Q: What surface of the target does the binder cover?

A: The target is an anti-sigma factor antagonist from Actinomycetota. Two helices of a 75-residue minibinder cover a largely hydrophobic helical patch and the polar loops beside it. The structures are computed rather than measured, and so is every verdict on whether binding rises, falls or holds steady.

Q: These are the starting sequences.

Target: MDPFDSGIPRPELHIERDGAAGGVTRLAVAGEVDMTTGEQFERTLIGTLDEPGVTRLLLDMAPLRFIDSNGVAVLVKARRTADEHGIAFGLVNARGVVRSVLEMLGVYEMLAAERGR

Binder: MSEKRRREREEYISILVRLARSYYAFARENGLIPPDADEMDALREIARMFAEKLGPGGFDLEEVIDDVMERLRRQ

Here is the predicted structure of the unmutated complex.
């Protein structure tokens, strides 16, 4: 039973920590990132990068259905912030519309955790 | 066209509208669009770029883009 269905509307963006061990934090990003959810996205990513002990932040994009230019700007800012903190930052499982947008805006290779194709 | 197919087409058009509007605003703010460019012409080009990248999904591309532009004119 997904706790998100228990009286809280499934929002445009939901982010859940689905793993944290040895300084590696994994966040599952679900729903949509646009102008209305971009501040939430940014607060979550930057807040996580500011946690003590974080050495790697990995975003699982599989549950994300949509991202626009606002969301990509947040990802780029998060990557820059991670670099400043010495934290490895990347994403996995981008597909469909989300992957296409990242590729078209020229940031997919920079952000993909497994590098390459 | 079946009801399922009609919903898929509407979703595809909605995605293109959202992407074109967002990218246009971003590109305008960052000086990526010539200052003398017509807004609707730029939006059409952007929508076409996204449609080509996403793939037409078995829909007629020109018909889809026309519908995207109609939606953008109303909004």
């Amino acid at each position: 039973m997904d706790p998100f269905d228990s009286g809280i509307p499934r929002p445009e963006l939901h982010i859940e920590r689905d793993g944290a061990a040895g300084g590696v934090t994994r966040l599952a990003v679900a729903g949509e990132v646009d102008m209305t959810t971009g501040e939430q996205f940014e607060r979550t990513l930057i807040g996580t990068l500011d946690e003590p002990g974080v050495t790697r932040l990995l975003l699982d994009m599989a549950p994300l259905r949509f991202i626009d230019s606002n969301g990509v700007a947040v990802l780029v800012k998060a990557r820059r912030t991670a670099d400043e903190h010495g934290i490895a930052f990347g994403l996995v499982n981008a597909r469909g519309v989300v992957r296409s947008v990242l590729e078209m805006l020229g940031v997919y290779e920079m952000l993909a955790a497994e590098r390459g194709r | 066209m079946s009801e399922k197919r009609r919903r898929e087409r509407e979703e595809y058009i909605s995605i293109l509208v959202r992407l074109a509007r967002s990218y246009y605003a971003f590109a305008r703010e960052n000086g990526l669009i010539p200052p003398d460019a017509d807004e609707m012409d730029a939006l059409r080009e952007i929508a076409r770029m996204f449609a080509e990248k996403l793939g037409p999904g078995g829909f007629d591309l020109e018909e889809v883009i026309d519908d995207v532009m109609e939606r953008l004119r109303r909004q």

Each design modifies the template, meaning the best design so far. What does M49A do? Met49, on the binder's second helix, rests against the target's Met104.

A: Binding is predicted to stay about the same, so the template is kept. Alanine still reaches Met104, which suggests the long side chain adds little.

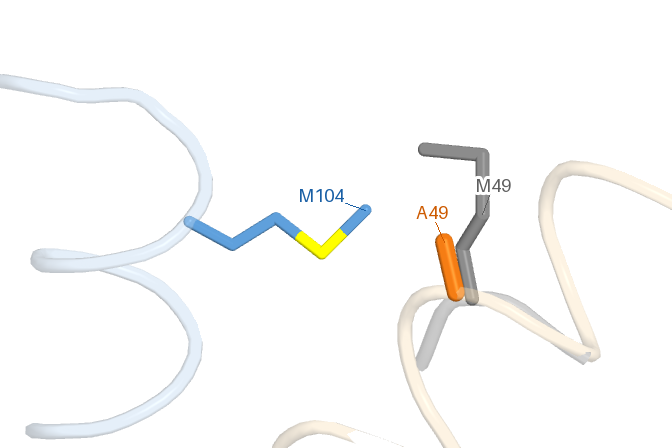
M49A beside the target's Met104, with the old side chain gray, the new one orange and target residues blue. Here and below, any dashes link polar atoms that lie close in one sampled model; the text counts only contacts that most of the models share.

Q: What about I15L+K53R? Ile15, on the first helix, touches the target's Val97, while Lys53, on the second, lies along Ser100 and forms a salt bridge with Glu103.

A: This design is expected to be a weaker binder. It has no reliable placement on the target, so contacts cannot show which of these conservative substitutions is responsible.

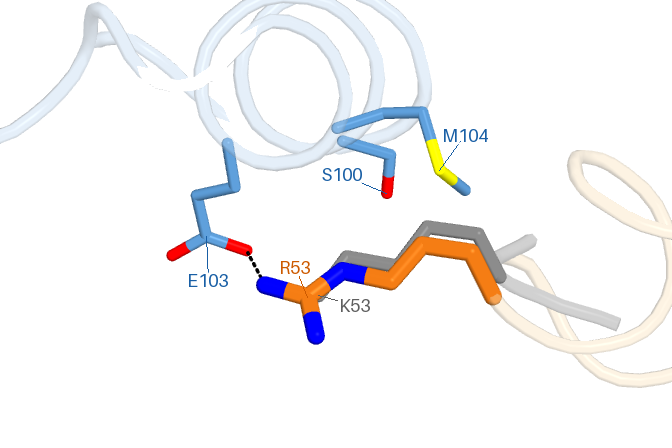
K53R with the target's Ser100, Glu103 and Met104.

Q: Tyr23, on the first helix, leans on the target's Leu105. How does Y23T fare?

A: It is predicted to impair binding, and the complex becomes uncertain. Threonine may be too short to reach the target, and its branched side chain suits helices poorly.

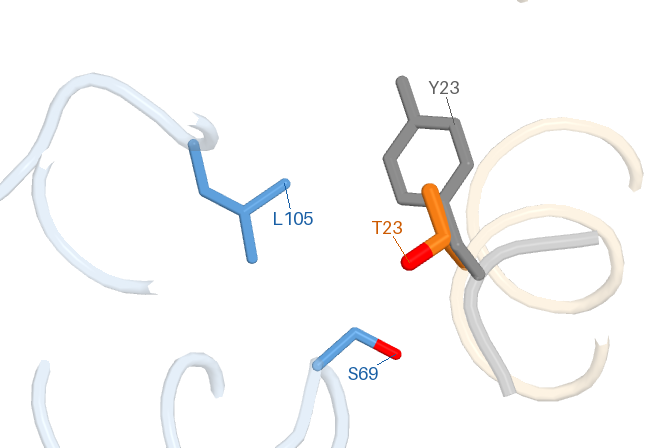
Y23T near the target's Ser69 and Leu105.

Q: And M49F, replacing the methionine that meets the target's Met104?

A: A weaker binder is expected, with no dependable binding geometry. Since alanine is tolerated, a rigid ring may simply be too bulky here.

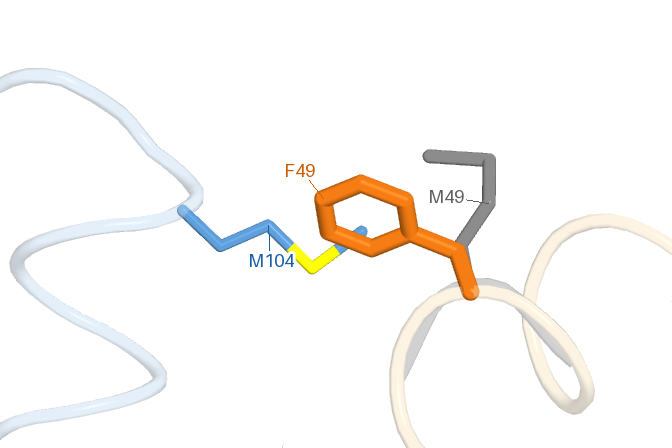
M49F by the target's Met104, with the variant laid onto the template's pose.

Q: Ser14, on the first helix, has no consistent contact with the target. What happens with S14Y?

A: It is predicted to improve binding greatly, and this design becomes the template. The contacts do not explain the gain well, as Tyr14 has no consistent partner either. Some models put it against the target's Ile8, so it might cover a little hydrophobic surface or help stabilize its own helix.

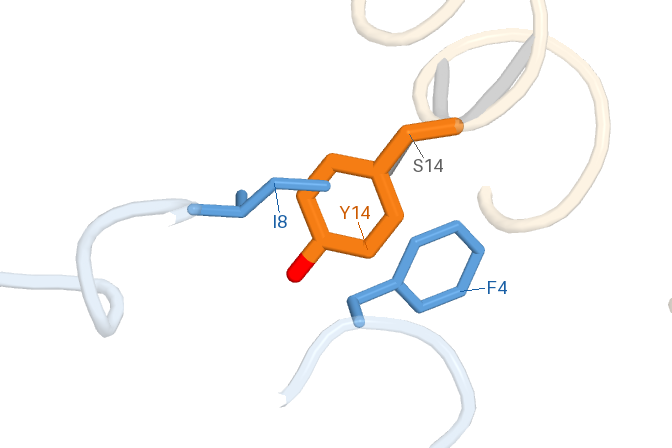
S14Y near the target's Phe4 and Ile8, with the old binder laid onto the new pose.

Q: What of Y23H+F26M? Tyr23 touches the target's Leu105, and Phe26, a turn further along, touches Ser69.

A: The pair is expected to make a stronger binder, and both are carried forward. His23 hydrogen-bonds to Ser69, while Met26 lies against Ser69 and Asn70. A polar ring and a flexible chain may suit this polar spot better than large aromatics, though the credit cannot be divided.

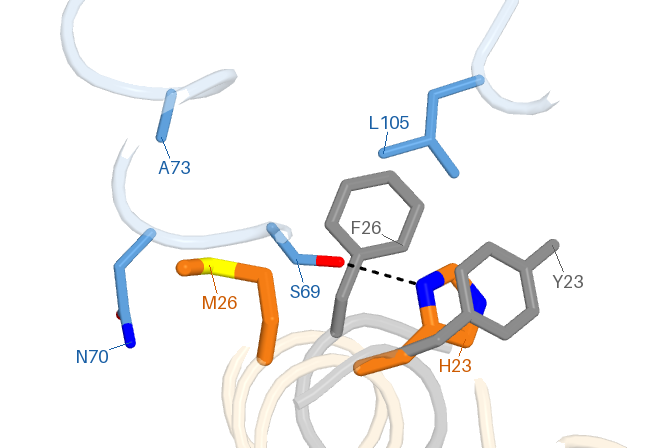
Y23H+F26M with the target's Ser69, Asn70, Ala73 and Leu105.

Q: Leu54, on the second helix, sits against the target's Val97. What does L54S give?

A: It is predicted to impair binding severely. Ser54 only grazes Glu103 and Met104, and the binder shifts. Its Glu11 moves to Val97 and Ser100 and its Tyr12 to Met104, while Arg18 loses its salt bridge to Asp34 and Leu19 leaves Phe66. A sizeable hydrophobic side chain probably holds the binder in register here.

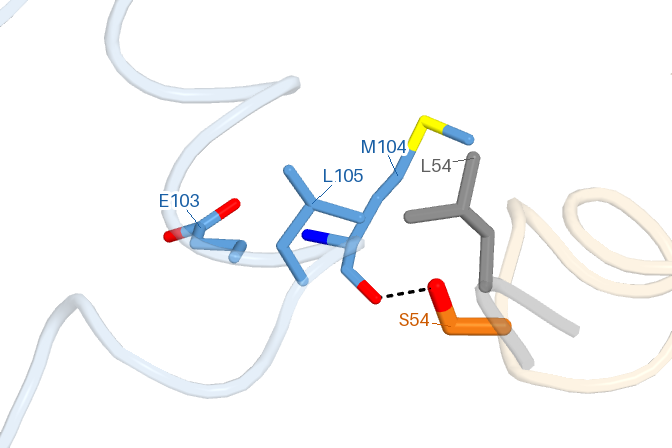
L54S with the target's Glu103, Met104 and Leu105, the old binder laid onto the new pose.

Q: How about R18Y+K53R? Arg18, on the first helix, forms salt bridges with the target's Glu32 and Asp34 and touches Phe66. Lys53 pairs with Glu103 and contacts Ser100 and Met104.

A: This is expected to be a much weaker binder, and its position on the target is unresolved. Tyrosine cannot replace arginine's charge at the acidic loop, a plausible cause, but K53R could also contribute.

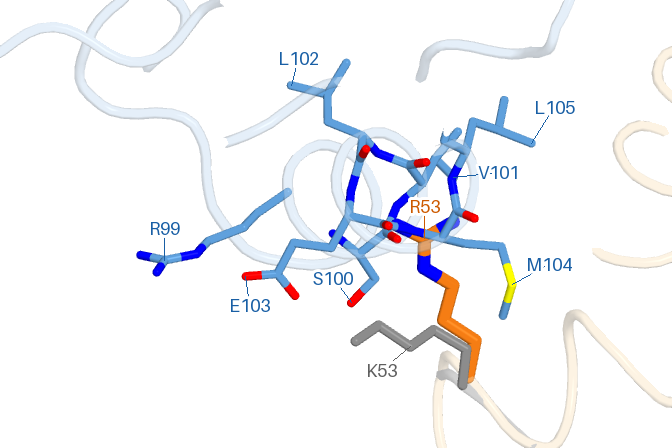
K53R beside the target's Ser100, Glu103 and Met104, with the variant laid onto the template's pose.

Q: And K53R+L54M, changing the lysine paired with the target's Glu103 and the leucine on Val97?

A: Together they are predicted to impair binding sharply. Arg53 still lies along Ser100, Glu103 and Met104 but makes no salt bridge, and Met54 touches Ser100 instead of Val97. Tyr14 also leaves Ile8. The neighboring changes may disturb how the second helix sits.

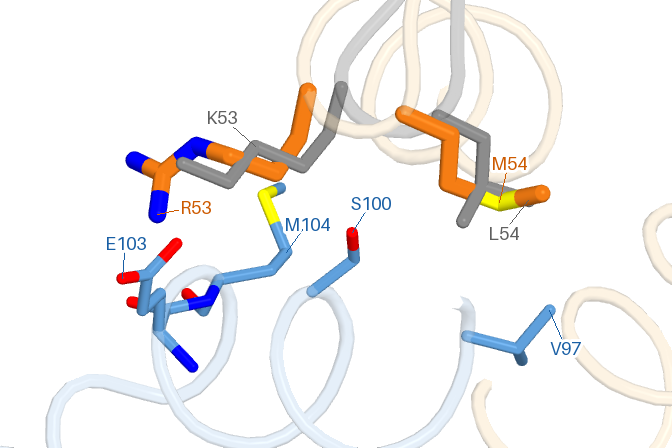
K53R+L54M with the target's Val97, Ser100, Glu103 and Met104.

Q: What does I15D do, putting a charge where isoleucine touches the target's Val97?

A: It is predicted to improve binding and joins the template. Asp15 forms a salt bridge with the target's Arg65 and rests on Phe66. The binder's Glu11 now pairs with Arg65 too, and Arg18 settles against Asp34. Matching the loop's charges appears to be worth more than the lost hydrophobic contact.

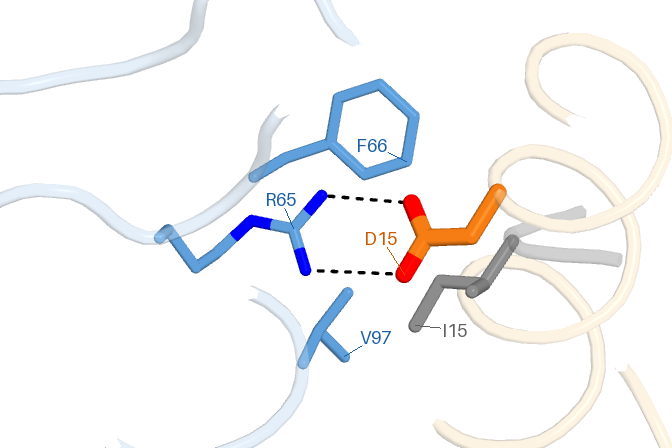
I15D with the target's Arg65, Phe66 and Val97.

Q: Lys53 now touches the target's Ser100 and Met104 and still pairs with Glu103. What if K53D reverses its charge?

A: Predicted binding is essentially unchanged, and the template stays. Asp53 touches only Met104, and the binder's Ser22 loses a hydrogen bond to the backbone of Asn70. The Glu103 salt bridge seems to contribute little, as is common for solvent-exposed pairs.

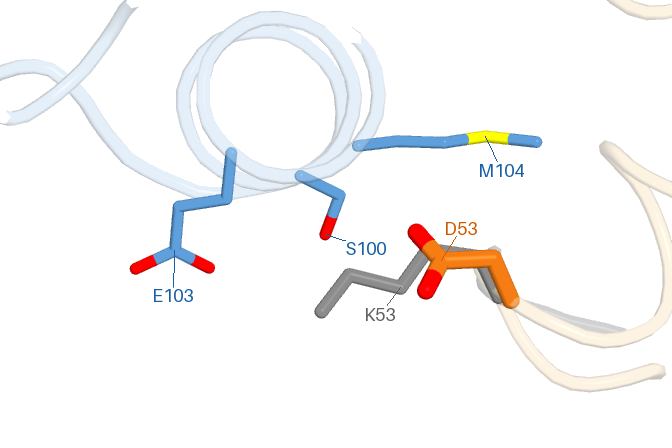
K53D with the target's Ser100, Glu103 and Met104.

Q: And K53V, giving that same lysine's place to a small hydrophobic residue?

A: The design is expected to bind about as well as the template, which again stays. Val53 keeps the contacts with Ser100 and Met104, further suggesting that the charge is dispensable.

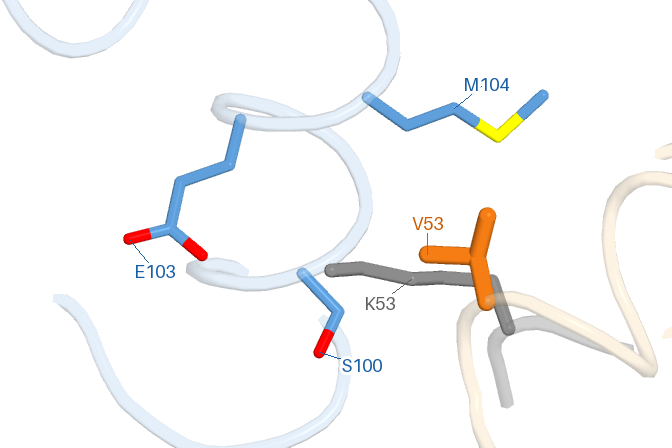
K53V with the target's Ser100, Glu103 and Met104.

Q: Asp15 pairs with the target's Arg65 and touches Phe66. How does D15F compare?

A: A far weaker binder is expected. Phe15 reaches Phe66 and Val97, but the salt bridge is gone, and contacts from Glu11 to Arg65, Arg18 to Asp34 and Leu54 to Val97 are lost. The ring probably crowds its neighbors as well as removing a useful charge.

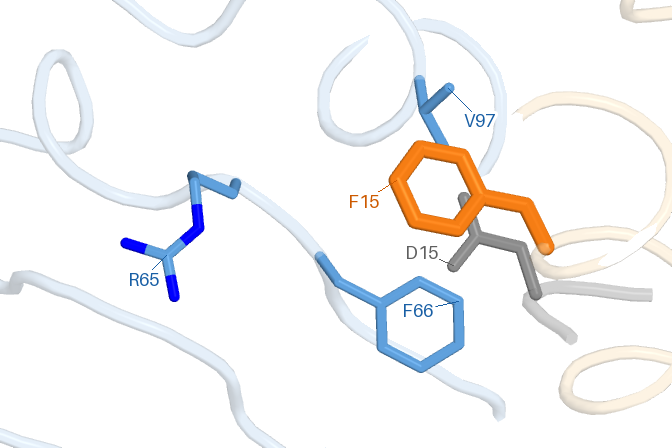
D15F with the target's Arg65, Phe66 and Val97.

Q: What about E11D+F50W? Glu11, on the first helix, pairs with the target's Arg65, and Phe50, on the second, rests on Met104.

A: No real change in binding is predicted, and neither is kept. Trp50 spreads across Val101, Met104 and Leu105, but the shorter Asp11 has no stable contact. The hydrogen bonds from Ser22 to Asn70 and from His23 to Ser69 also disappear. Gains and losses may cancel.

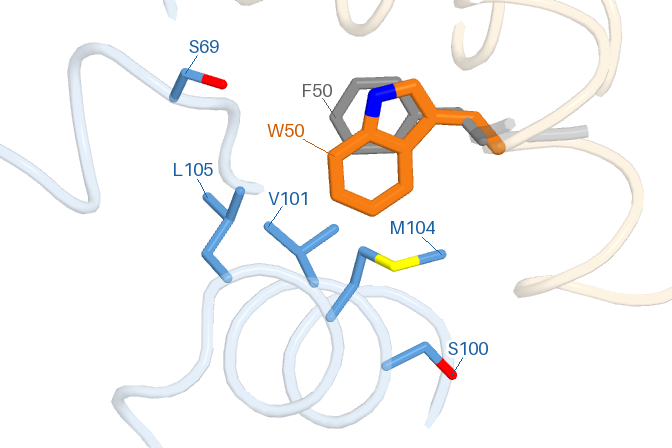
F50W with the target's Ser69, Val101, Met104 and Leu105.

Q: Leu54 now contacts the target's Val97 and Ser100. What does L54M do alone?

A: Binding is expected to hold level, so leucine stays. Met54 keeps Val97, Phe50 gains Val101 and Lys53 lies closer to Glu103, while Arg18 loosens against Asp34. Methionine seems an adequate hydrophobic replacement. That casts suspicion on arginine in K53R+L54M, although the template has since changed.

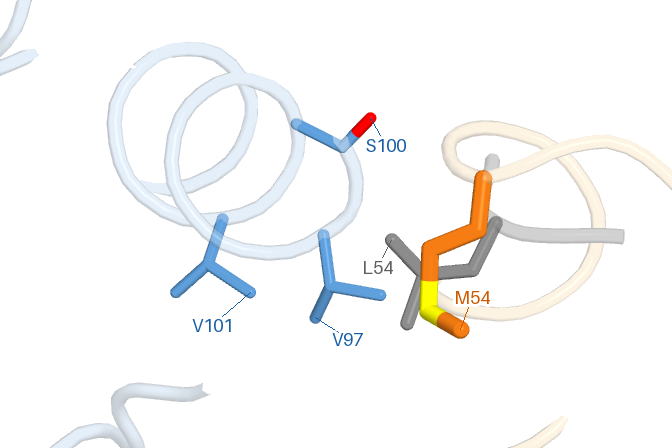
L54M with the target's Val97, Ser100 and Val101.

Q: What happens with E11K+R18T? Glu11 pairs with the target's Arg65. Arg18 bridges Glu32 and Asp34 and touches Phe66, but also sits near the like-charged Arg65.

A: This is predicted to impair binding heavily, and no trustworthy complex emerges. Lys11 would face a positive charge and Thr18 cannot form salt bridges with the acidic pair, so either could be responsible.

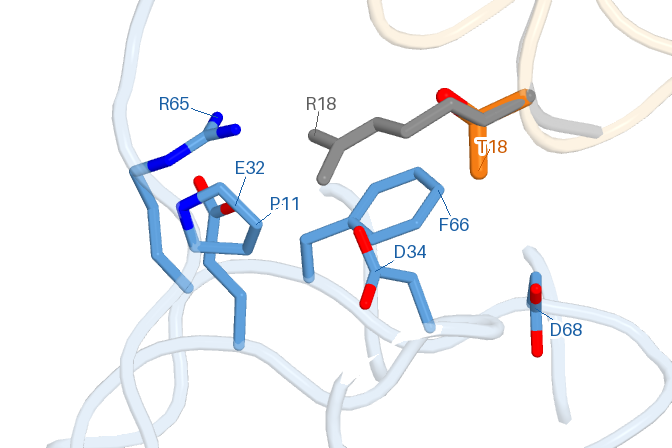
R18T near the target's Glu32, Asp34, Arg65 and Phe66, with the variant laid onto the template's pose.

Q: Which design is best overall?

A: The one carrying S14Y+I15D+Y23H+F26M. It is expected to be a much stronger binder than the starting design, and its interface is modelled with confidence.

Its sequence is: MSEKRRREREEYIYDLVRLARSHYAMARENGLIPPDADEMDALREIARMFAEKLGPGGFDLEEVIDDVMERLRRQ

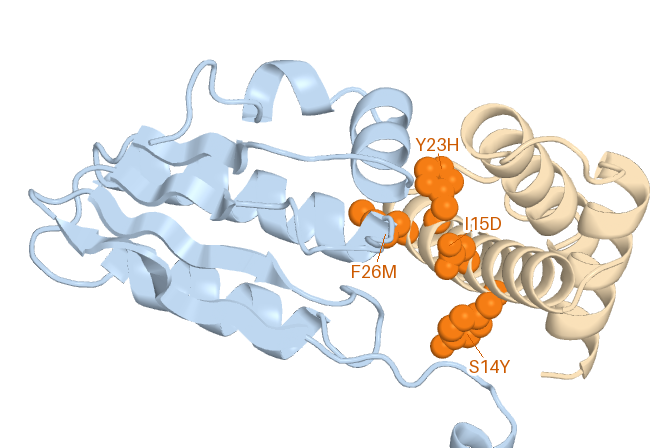
The final complex, with the target pale blue, the binder pale orange and side chains that differ from the start as orange spheres.

Q: What does this target want from a binder?

A: The predictions favor complementary charges along the first helix: Glu11 and Asp15 facing the target's Arg65, and Arg18 facing Glu32 and Asp34. They also favor Tyr14, for unclear reasons. Leu19, never varied, covers Phe66, Asp68 and Val101. Around the target's Ser69 and Asn70, they favor hydrogen bonds from Ser22 and His23, with flexible Met26 alongside.

On the second helix, the target's Val97 and Met104 call for hydrophobic cover, from leucine or methionine at binder position 54 and an aromatic at 50. Position 49 tolerates alanine, and 53 need not be positive.

The predictions disfavor phenylalanine at 15 or 49, threonine at 23 and serine at 54. Designs that replace Arg18 or introduce Arg53 also fare poorly, though those substitutions appear only in combinations.